The starting design is a 113-residue nanobody, modelled with its CDR3 and one framework face against a dihydroxy-acid dehydratase from Bacteroidota, possibly just one domain of the enzyme. Nothing here is measured: every structure and every effect on binding is computed.

Target: MADIKKGTVIRGLKNANLKPFSSEEVDQHGRLLDASVNSIEGSNNIAAIMVGMAPAMHAYGTRTSTAEKIIQKGGRVLKAPIPGNPNHCLISGLELKDANNLFS

Starting design: EVQLVESGGGVVQPGGSLRLSCVASRIISGGGIIAWYRQTPGNQRDWLATIRPGDRTLYADSVKGRFTVSRDNAKNTVYLQMNSLRPEDTALYYCRDPNFDYWGQGTLVTVSS

A model of the two together, with the target as the first chain:
């Protein structure tokens, strides 16, 4: 899987508490493991990035950050296209508190 | 609609083995990621193992060496082979598809004399 190294990263809000990430998305060390986002390498075009993001995944809106900020905090954004969403990616390695702060 | 169904849970003696299955309702060819979790009463679900594209695997320290995750893409099924089971492995076991944030309903594993 190829890394996204720069550009806007979009996380959909799936519930009313408006926290982008939950404690059930982490590994044994409290770091995100395969948390779903959308991104296109080098792009800041939000509309293009969101193509294929299922409505349920952003029922309560979206939050954005950048691949650069995620990498600076020790995370990775990996391309993981799925049927219907060619821009699907996964964040791993980012501490839960940092993830929720970066996507605030 | 995509659904995940776990099966293969049951009662087994300490030191025994079980193989759990996670069947997805549609094929996620080449790109599917499935993770296994377990939950005891009063606690959140704990991550155990993940299988990623290319059949790359990750394991929590508590199960590394005893549990093995594998995939049969032709059957759209992911397996968790559990060996050397201990009473503390007693839990409700779930599979999760992080691409869609789907969870199965769980299958119960009881490790008891």
């Amino acid at each position: 899987m190829a890394d996204i190294k720069k550009g806007t990263v979009i996380r959909g809000l799936k519930n009313a508490n408006l926290k982008p990430f939950s404690s059930e998305e982490v590994d044994q060390h409290g770091r995100l493991l395969d948390a779903s986002v959308n991104s296109i390498e080098g792009s800041n075009n939000i509309a293009a990035i969101m193509v294929g993001m299922a409505p349920a995944m952003h029922a309560y809106g979206t939050r954005t950050s950048t691949a650069e900020k995620i990498i600076q905090k020790g995370g990775r954004v990996l391309k993981a296209p799925i049927p219907g969403n060619p821009n699907h990616c996964l964040i791993s390695g980012l501490e839960l508190k940092d993830a929720n702060n970066l996507f605030s | 609609e995509v659904q995940l169904v776990e099966s293969g849970g049951g009662v087994v003696q300490p030191g025994g083995s079980l193989r759990l299955s996670c069947v997805a309702s549609r094929i996620i060819s080449g790109g599917g990621i499935i993770a296994w979790y377990r939950q005891t009463p009063g606690n959140q679900r704990d991550w155990l193992a993940t299988i990623r594209p290319g059949d790359r695997t990750l394991y929590a320290d508590s199960v590394k060496g005893r549990f093995t995750v594998s995939r049969d893409n032709a059957k759209n099924t992911v397996y968790l082979q559990m060996n050397s089971l201990r009473p503390e492995d007693t839990a409700l076991y779930y599979c999760r598809d992080p691409n869609f944030d789907y969870w199965g309903q769980g299958t119960l594993v009881t490790v008891s004399s």

Numbering runs sequentially along each chain and follows no antibody scheme. In the binder's framework, Tyr37 hydrogen-bonds to the backbone of target Glu24, Arg45 forms a salt bridge with that glutamate, and Gln44 bonds to target Ser23. Binder Trp47 rests on target Asp27 and Leu33, and binder Asp61 meets target Gln28. From CDR1, Ile33 lies against target Leu90, while Arg52 of CDR2 pairs with target Asp34 and touches Met1.

In CDR3, Arg96 pairs with target Glu25 and Asp101 with target Lys14. The backbone of Pro98 bonds to target Ser36, and Asn99 sits against target Ile82 and His88. Each design below is compared with the template, meaning the best design so far, initially the starting one.

With glutamate in place of Asp101, predicted binding is on par with the template. The longer side chain keeps the salt bridge to target Lys14, adds one to Arg11 and rests against Met57. It also comes near the like-charged target Glu25, which may offset those gains. The template keeps its aspartate.

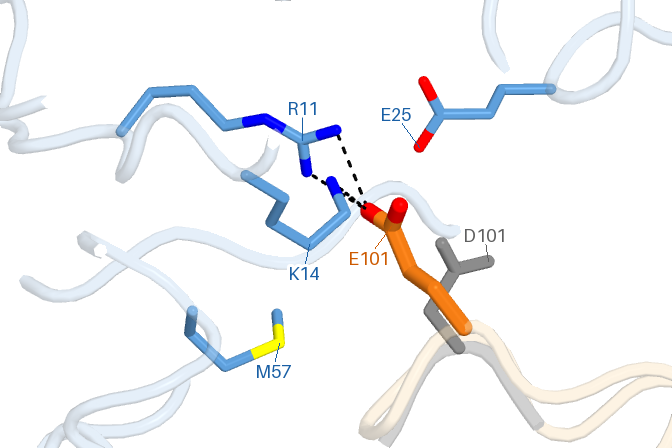
Glutamate (orange) in place of Asp101 (gray), with target Arg11, Lys14, Glu25 and Met57 in blue. Here and below, any dashes link polar atoms that lie close in one sampled model; some don't hold up in repeat predictions, and the text doesn't count them.

When glutamate stands in place of Phe100, binding is expected to weaken sharply. The phenylalanine only grazes target Met57 and Ile82, yet without it no reliable bound arrangement emerges. A charge may be unwelcome beside these nonpolar residues, or the ring may help shape CDR3. The replacement is dropped.

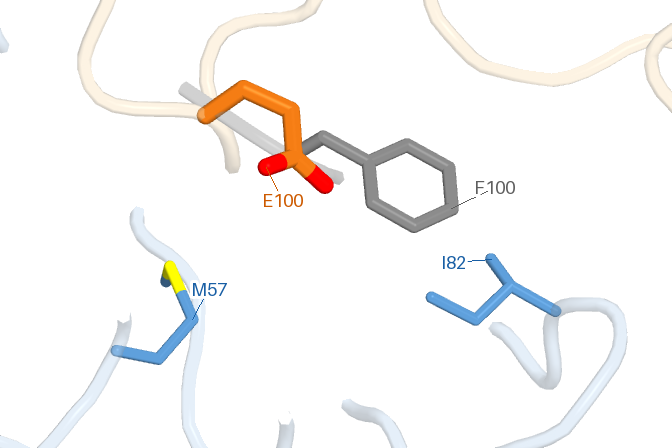
Glutamate in place of Phe100, overlaid on the template's pose, with target Met57 and Ile82.

If the binder takes on histidine in place of Pro98, its predicted engagement with the target is preserved. The backbone bond to target Ser36 survives, and the histidine adds a hydrogen bond to the backbone of Asp34. Meanwhile binder Arg96 trades its salt bridge with target Glu25 for a bond to the backbone of Glu24. Gains and losses seem to cancel, and proline stays.

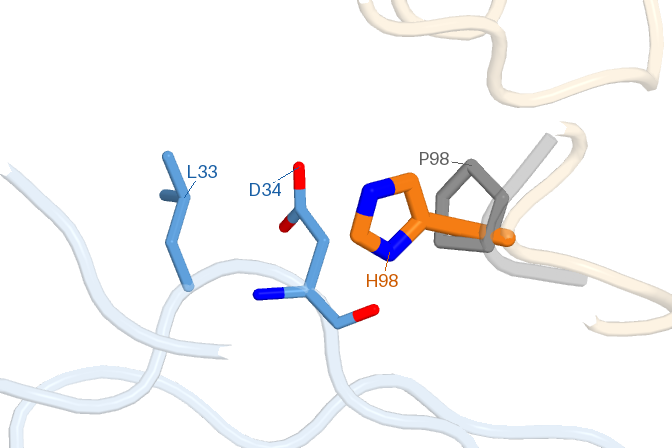
Histidine in place of Pro98, near target Leu33 and Asp34.

Glutamate in place of Pro98 gives a binder predicted to be far looser than the template. The model cannot place it on the target with confidence. Since histidine fits here, size alone is an unlikely cause; repulsion from the acidic target residues Asp34 and Glu25 is more plausible. The design is set aside.

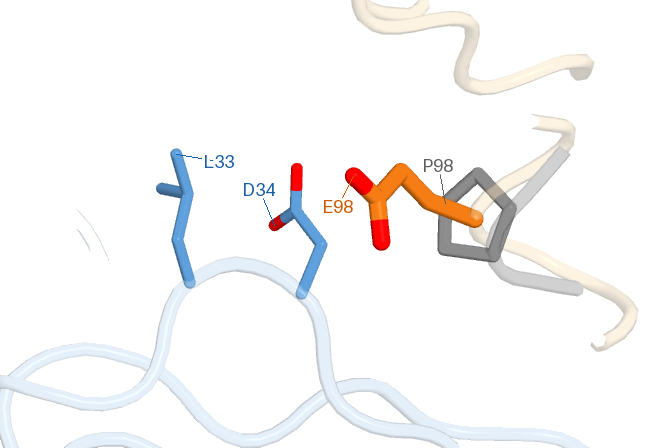
Glutamate in place of Pro98, overlaid on the template's pose, with target Leu33 and Asp34.

Putting glutamate in place of Arg96 should greatly weaken binding, according to the model. The arginine forms a salt bridge with target Glu25, and reversing its charge would set an acid against both Glu25 and the neighbouring Glu24. No convincing complex is found, so arginine remains.

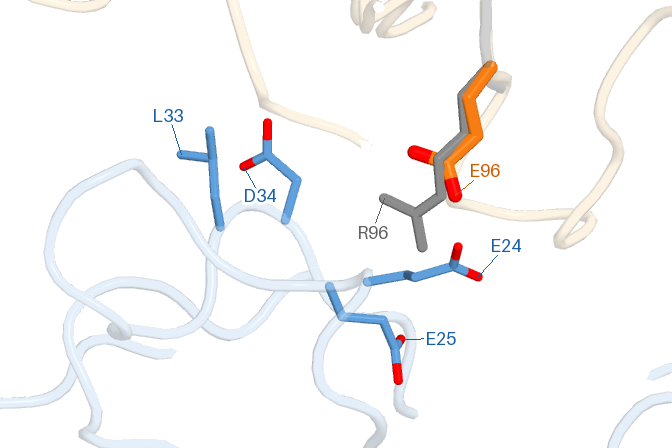
Glutamate in place of Arg96, overlaid on the template's pose, with target Glu24, Glu25, Leu33 and Asp34.

Given tyrosine in place of Gly32, the binder is expected to hold the target about as well as before. The glycine in CDR1 makes no lasting contact, whereas the ring lies against target Ile82 and Pro83. There is evidently room for it, but extra contact does not guarantee a better design, and it is not carried forward.

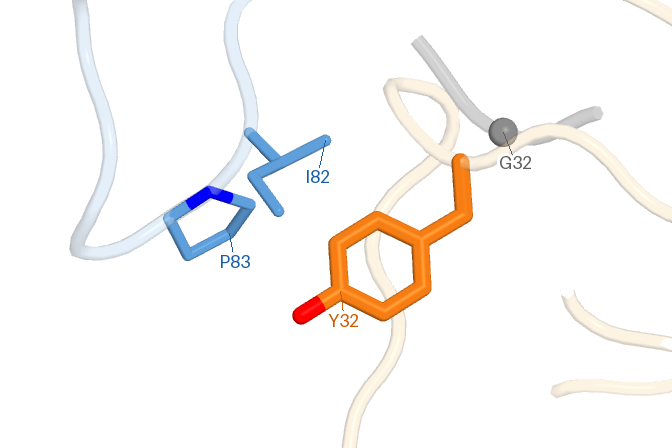
Tyrosine in place of Gly32, beside target Ile82 and Pro83.

With asparagine in place of Ile33, the binder is predicted to be tighter than the template. The isoleucine leans on target Leu90; the asparagine gives that up and hydrogen-bonds to target Asp34. An amide is similar in size to the old side chain and probably makes a better neighbour for a carboxylate. This design becomes the template.

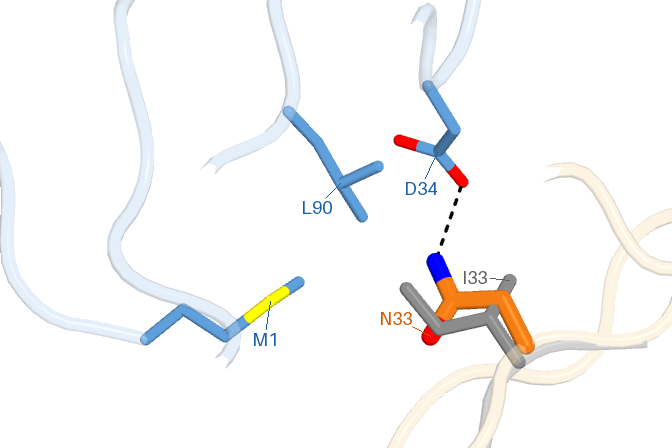
Asparagine in place of binder Ile33, with target Met1, Asp34 and Leu90.

When glutamate in place of Arg96 is applied to this new template, predicted binding again weakens drastically. The salt bridge to target Glu25 is forfeited and no dependable pose results. The asparagine in CDR1 does not make up for the reversed charge, and the template stands.

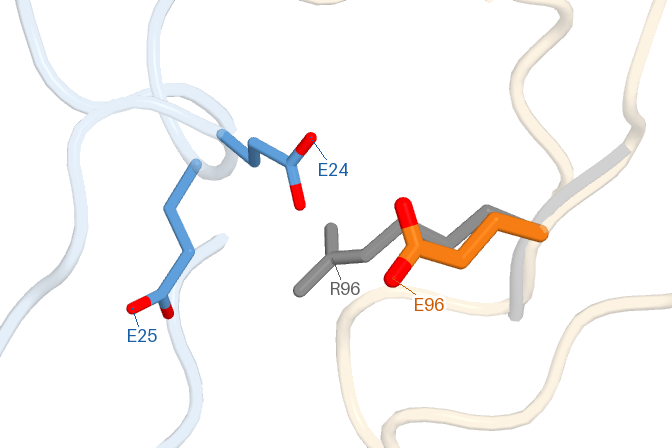
Glutamate in place of Arg96, overlaid on the updated template's pose, with target Glu24 and Glu25.

If the binder carries alanine in place of Phe100, its modelled engagement is severely impaired. In this template the ring sits against target Ile82, and cutting it back to a methyl group leaves the binder without a well-defined position. Alanine brings no charge, so loss of the ring probably also accounts for much of the earlier glutamate result. Phenylalanine is retained.

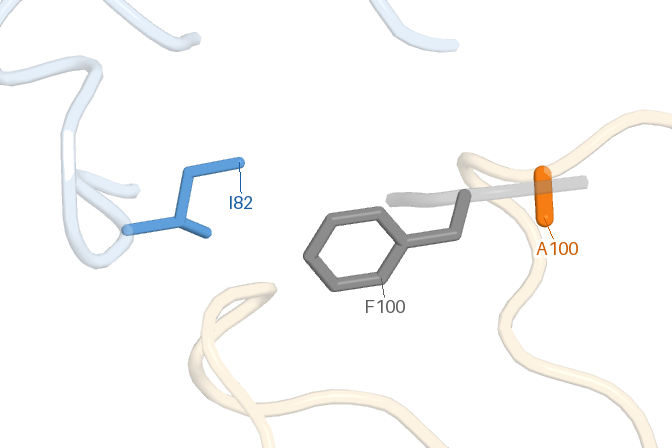
Alanine in place of Phe100, overlaid on the template's pose, with target Ile82.

Arginine in place of Pro98 leaves predicted affinity level with the template. Like the proline, it touches target Asp34 and bonds through its backbone to Ser36. It adds a salt bridge to Glu25 and hydrogen bonds to the backbone of target Leu33 and Asp34. Elsewhere, binder Arg52 loses a hydrogen bond that it makes to target Ser92 in the template. A positive charge thus seems tolerated, but the replacement is not adopted.

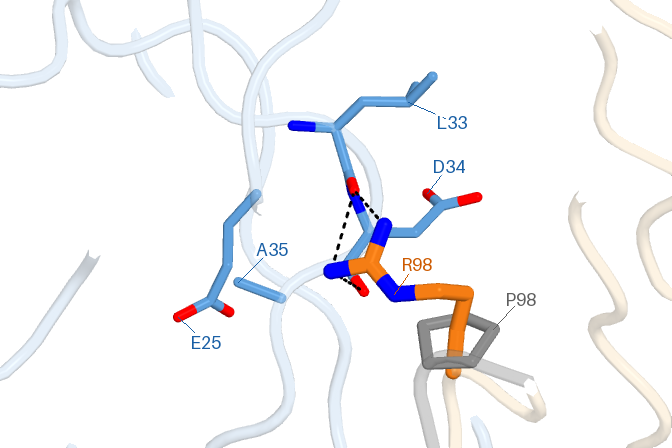
Arginine in place of Pro98, with target Glu25, Leu33, Asp34 and Ala35.

When histidine goes in place of Asn99, binding is expected to persist unchanged. Both side chains nestle against target Ile82 and His88. Both are also flat and polar at the tip, which may be why they are interchangeable here. The template keeps asparagine.

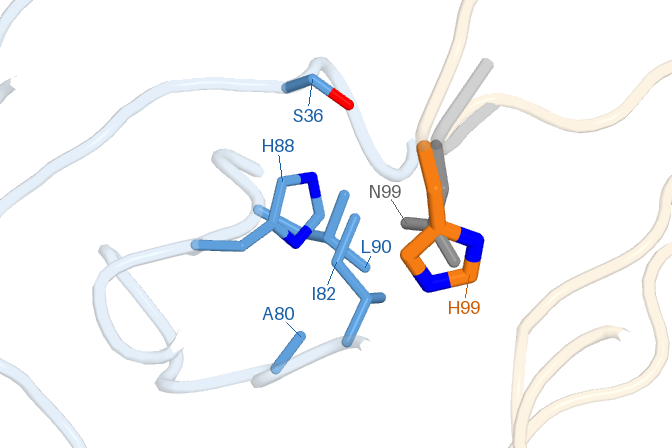
Histidine in place of Asn99, with target Ser36, Ala80, Ile82, His88 and Leu90.

If the binder takes on tyrosine in place of Phe100, its predicted engagement is enhanced. The ring rests on target Ile82 just as before, so the contacts do not explain the gain. The result does fit a preference for an aromatic side chain at this position, and the design becomes the template.

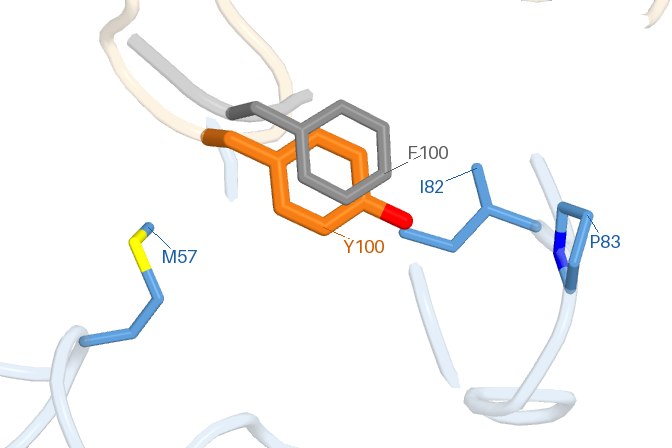
Tyrosine in place of Phe100, with target Met57, Ile82 and Pro83.

With glycine in place of Arg96, the binder is predicted to be much looser than the template, and no trustworthy pose is found. Glycine removes the salt bridge to target Glu25 without introducing a repelling charge. The arginine itself therefore appears to be needed, although glycine could also make the loop too flexible. Arginine stays.

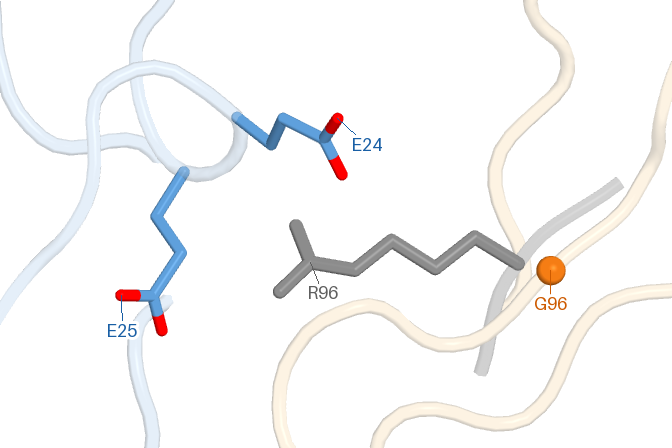
Glycine in place of Arg96, overlaid on the template's pose, with target Glu24 and Glu25.

When lysine is put in place of Pro98, binding is expected to strengthen greatly. The backbone bond to target Ser36 holds, while the side chain forms a salt bridge with Glu25, bonds to the backbone of target Leu33 and lies along Asp34. Other residues adjust: binder Tyr100 now bonds to the backbone of target Pro83, and binder Trp103 settles on target Glu24. Binder Arg45 loses a backbone bond to Glu24, and binder Asp101 packs less on target Lys14 and nears Glu25.

Charge alone cannot explain this, because arginine makes similar contacts with no predicted gain. The slimmer lysine may fit better, but it also has Tyr100 nearby, which the arginine design lacks. The lysine design becomes the template.

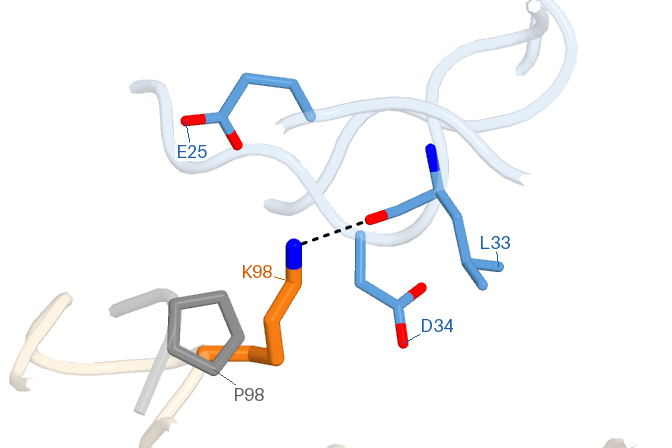
Lysine in place of Pro98, with target Glu25, Leu33 and Asp34.

If the binder takes on both serine in place of Thr50 and glutamate in place of Asp101, its predicted engagement improves. In CDR2, the threonine brushes target Leu33 and Asp34, and the serine only Leu33. The glutamate keeps the aspartate's salt bridge to target Lys14, its contact with Met57 and its proximity to Glu25. It also reaches target Arg11, bonds through its backbone to Lys14, and lies against Ser36, bonding to that residue's backbone.

The glutamate shows more new contacts, but alone it makes no difference on the starting design, and the serine is never tested separately. Neither can be given the credit, and both enter the template.

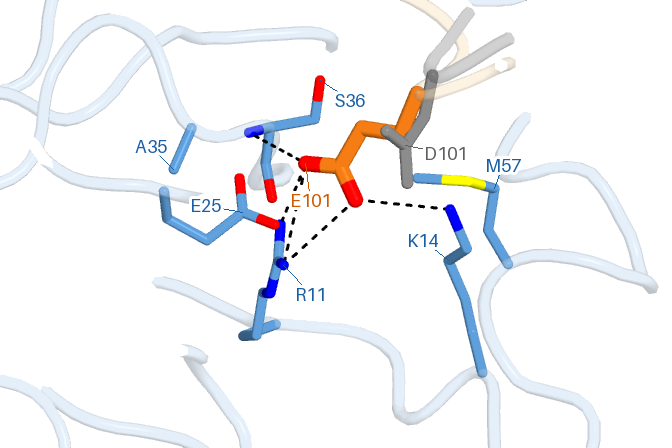
Glutamate in place of Asp101, with target Arg11, Lys14, Glu25, Ala35, Ser36 and Met57.

Leucine in place of Asn99 makes the binder far looser than the template in the prediction. The asparagine sits against target Ile82 and His88, with its backbone bonded to Ser36 and His88; the leucine keeps only the Ile82 contact. Binder Tyr100 also loses its bond to target Pro83, and binder Arg45 and Asp61 no longer press on target Glu24 and Gln28. A branched, nonpolar side chain seems to unseat the loop in a way histidine does not. The design is discarded.

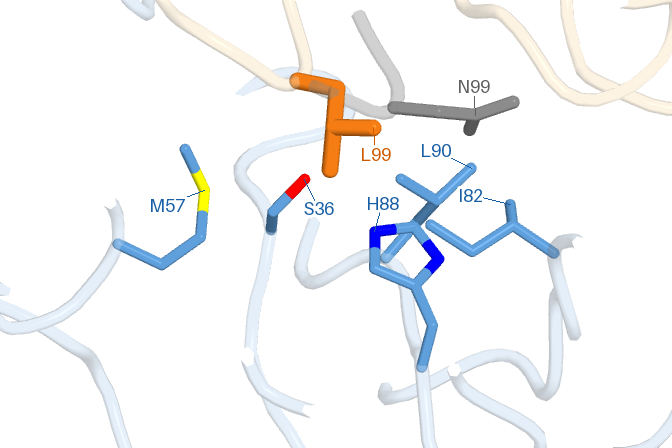
Leucine in place of Asn99, with target Ser36, Met57, Ile82, His88 and Leu90.

With isoleucine in place of Leu58, modelled binding should stay about the same. Either side chain at this CDR2 position only skims target Leu33, so moving the branch point probably matters little. Leucine is kept.

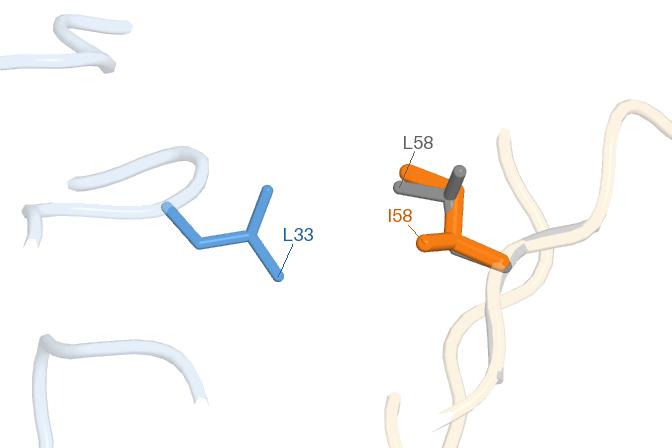
Isoleucine in place of Leu58, near target Leu33.

The best design overall carries asparagine in place of Ile33, serine in place of Thr50, lysine in place of Pro98, tyrosine in place of Phe100 and glutamate in place of Asp101. It is predicted to bind far better than the starting design, and its interface is modelled with confidence.

Final design: EVQLVESGGGVVQPGGSLRLSCVASRIISGGGNIAWYRQTPGNQRDWLASIRPGDRTLYADSVKGRFTVSRDNAKNTVYLQMNSLRPEDTALYYCRDKNYEYWGQGTLVTVSS

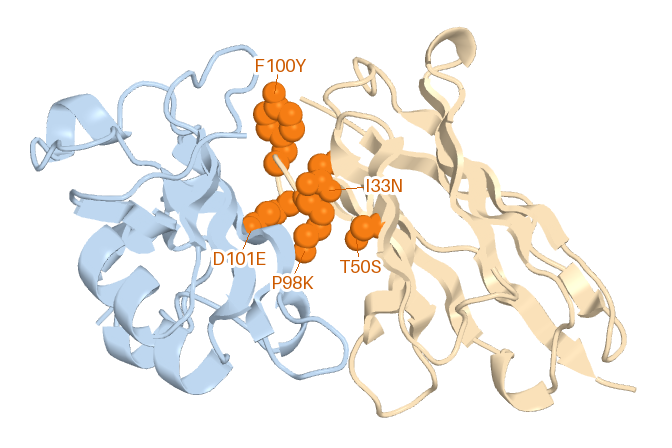
The whole final complex, with the target pale blue, the binder pale orange and the side chains that differ from the start as orange spheres.

For this target, the predictions favor positive charge facing the acidic patch of Glu24, Glu25 and Asp34. Binder Arg45, Arg96 and Arg52 pair with those residues, respectively. Lysine is preferred at binder position 98, where in the final complex it keeps its contacts with target Leu33, Asp34 and Ser36, though not its salt bridge to Glu25. Asparagine at binder position 33 gives target Asp34 a further polar partner.

Beside target Ile82, the predictions favor asparagine or histidine at binder position 99 and an aromatic ring, preferably tyrosine, at 100. An acid at 101 complements target Arg11 and Lys14. The framework contacts of Tyr37, Gln44, Trp47 and Asp61 are present in both the starting and final designs but go untested, while binder positions 32 and 58 tolerate the replacements tried. The choices to avoid, on these predictions, are glutamate at 96, 98 or 100, loss of the side chain at 96 or the ring at 100, and leucine at 99.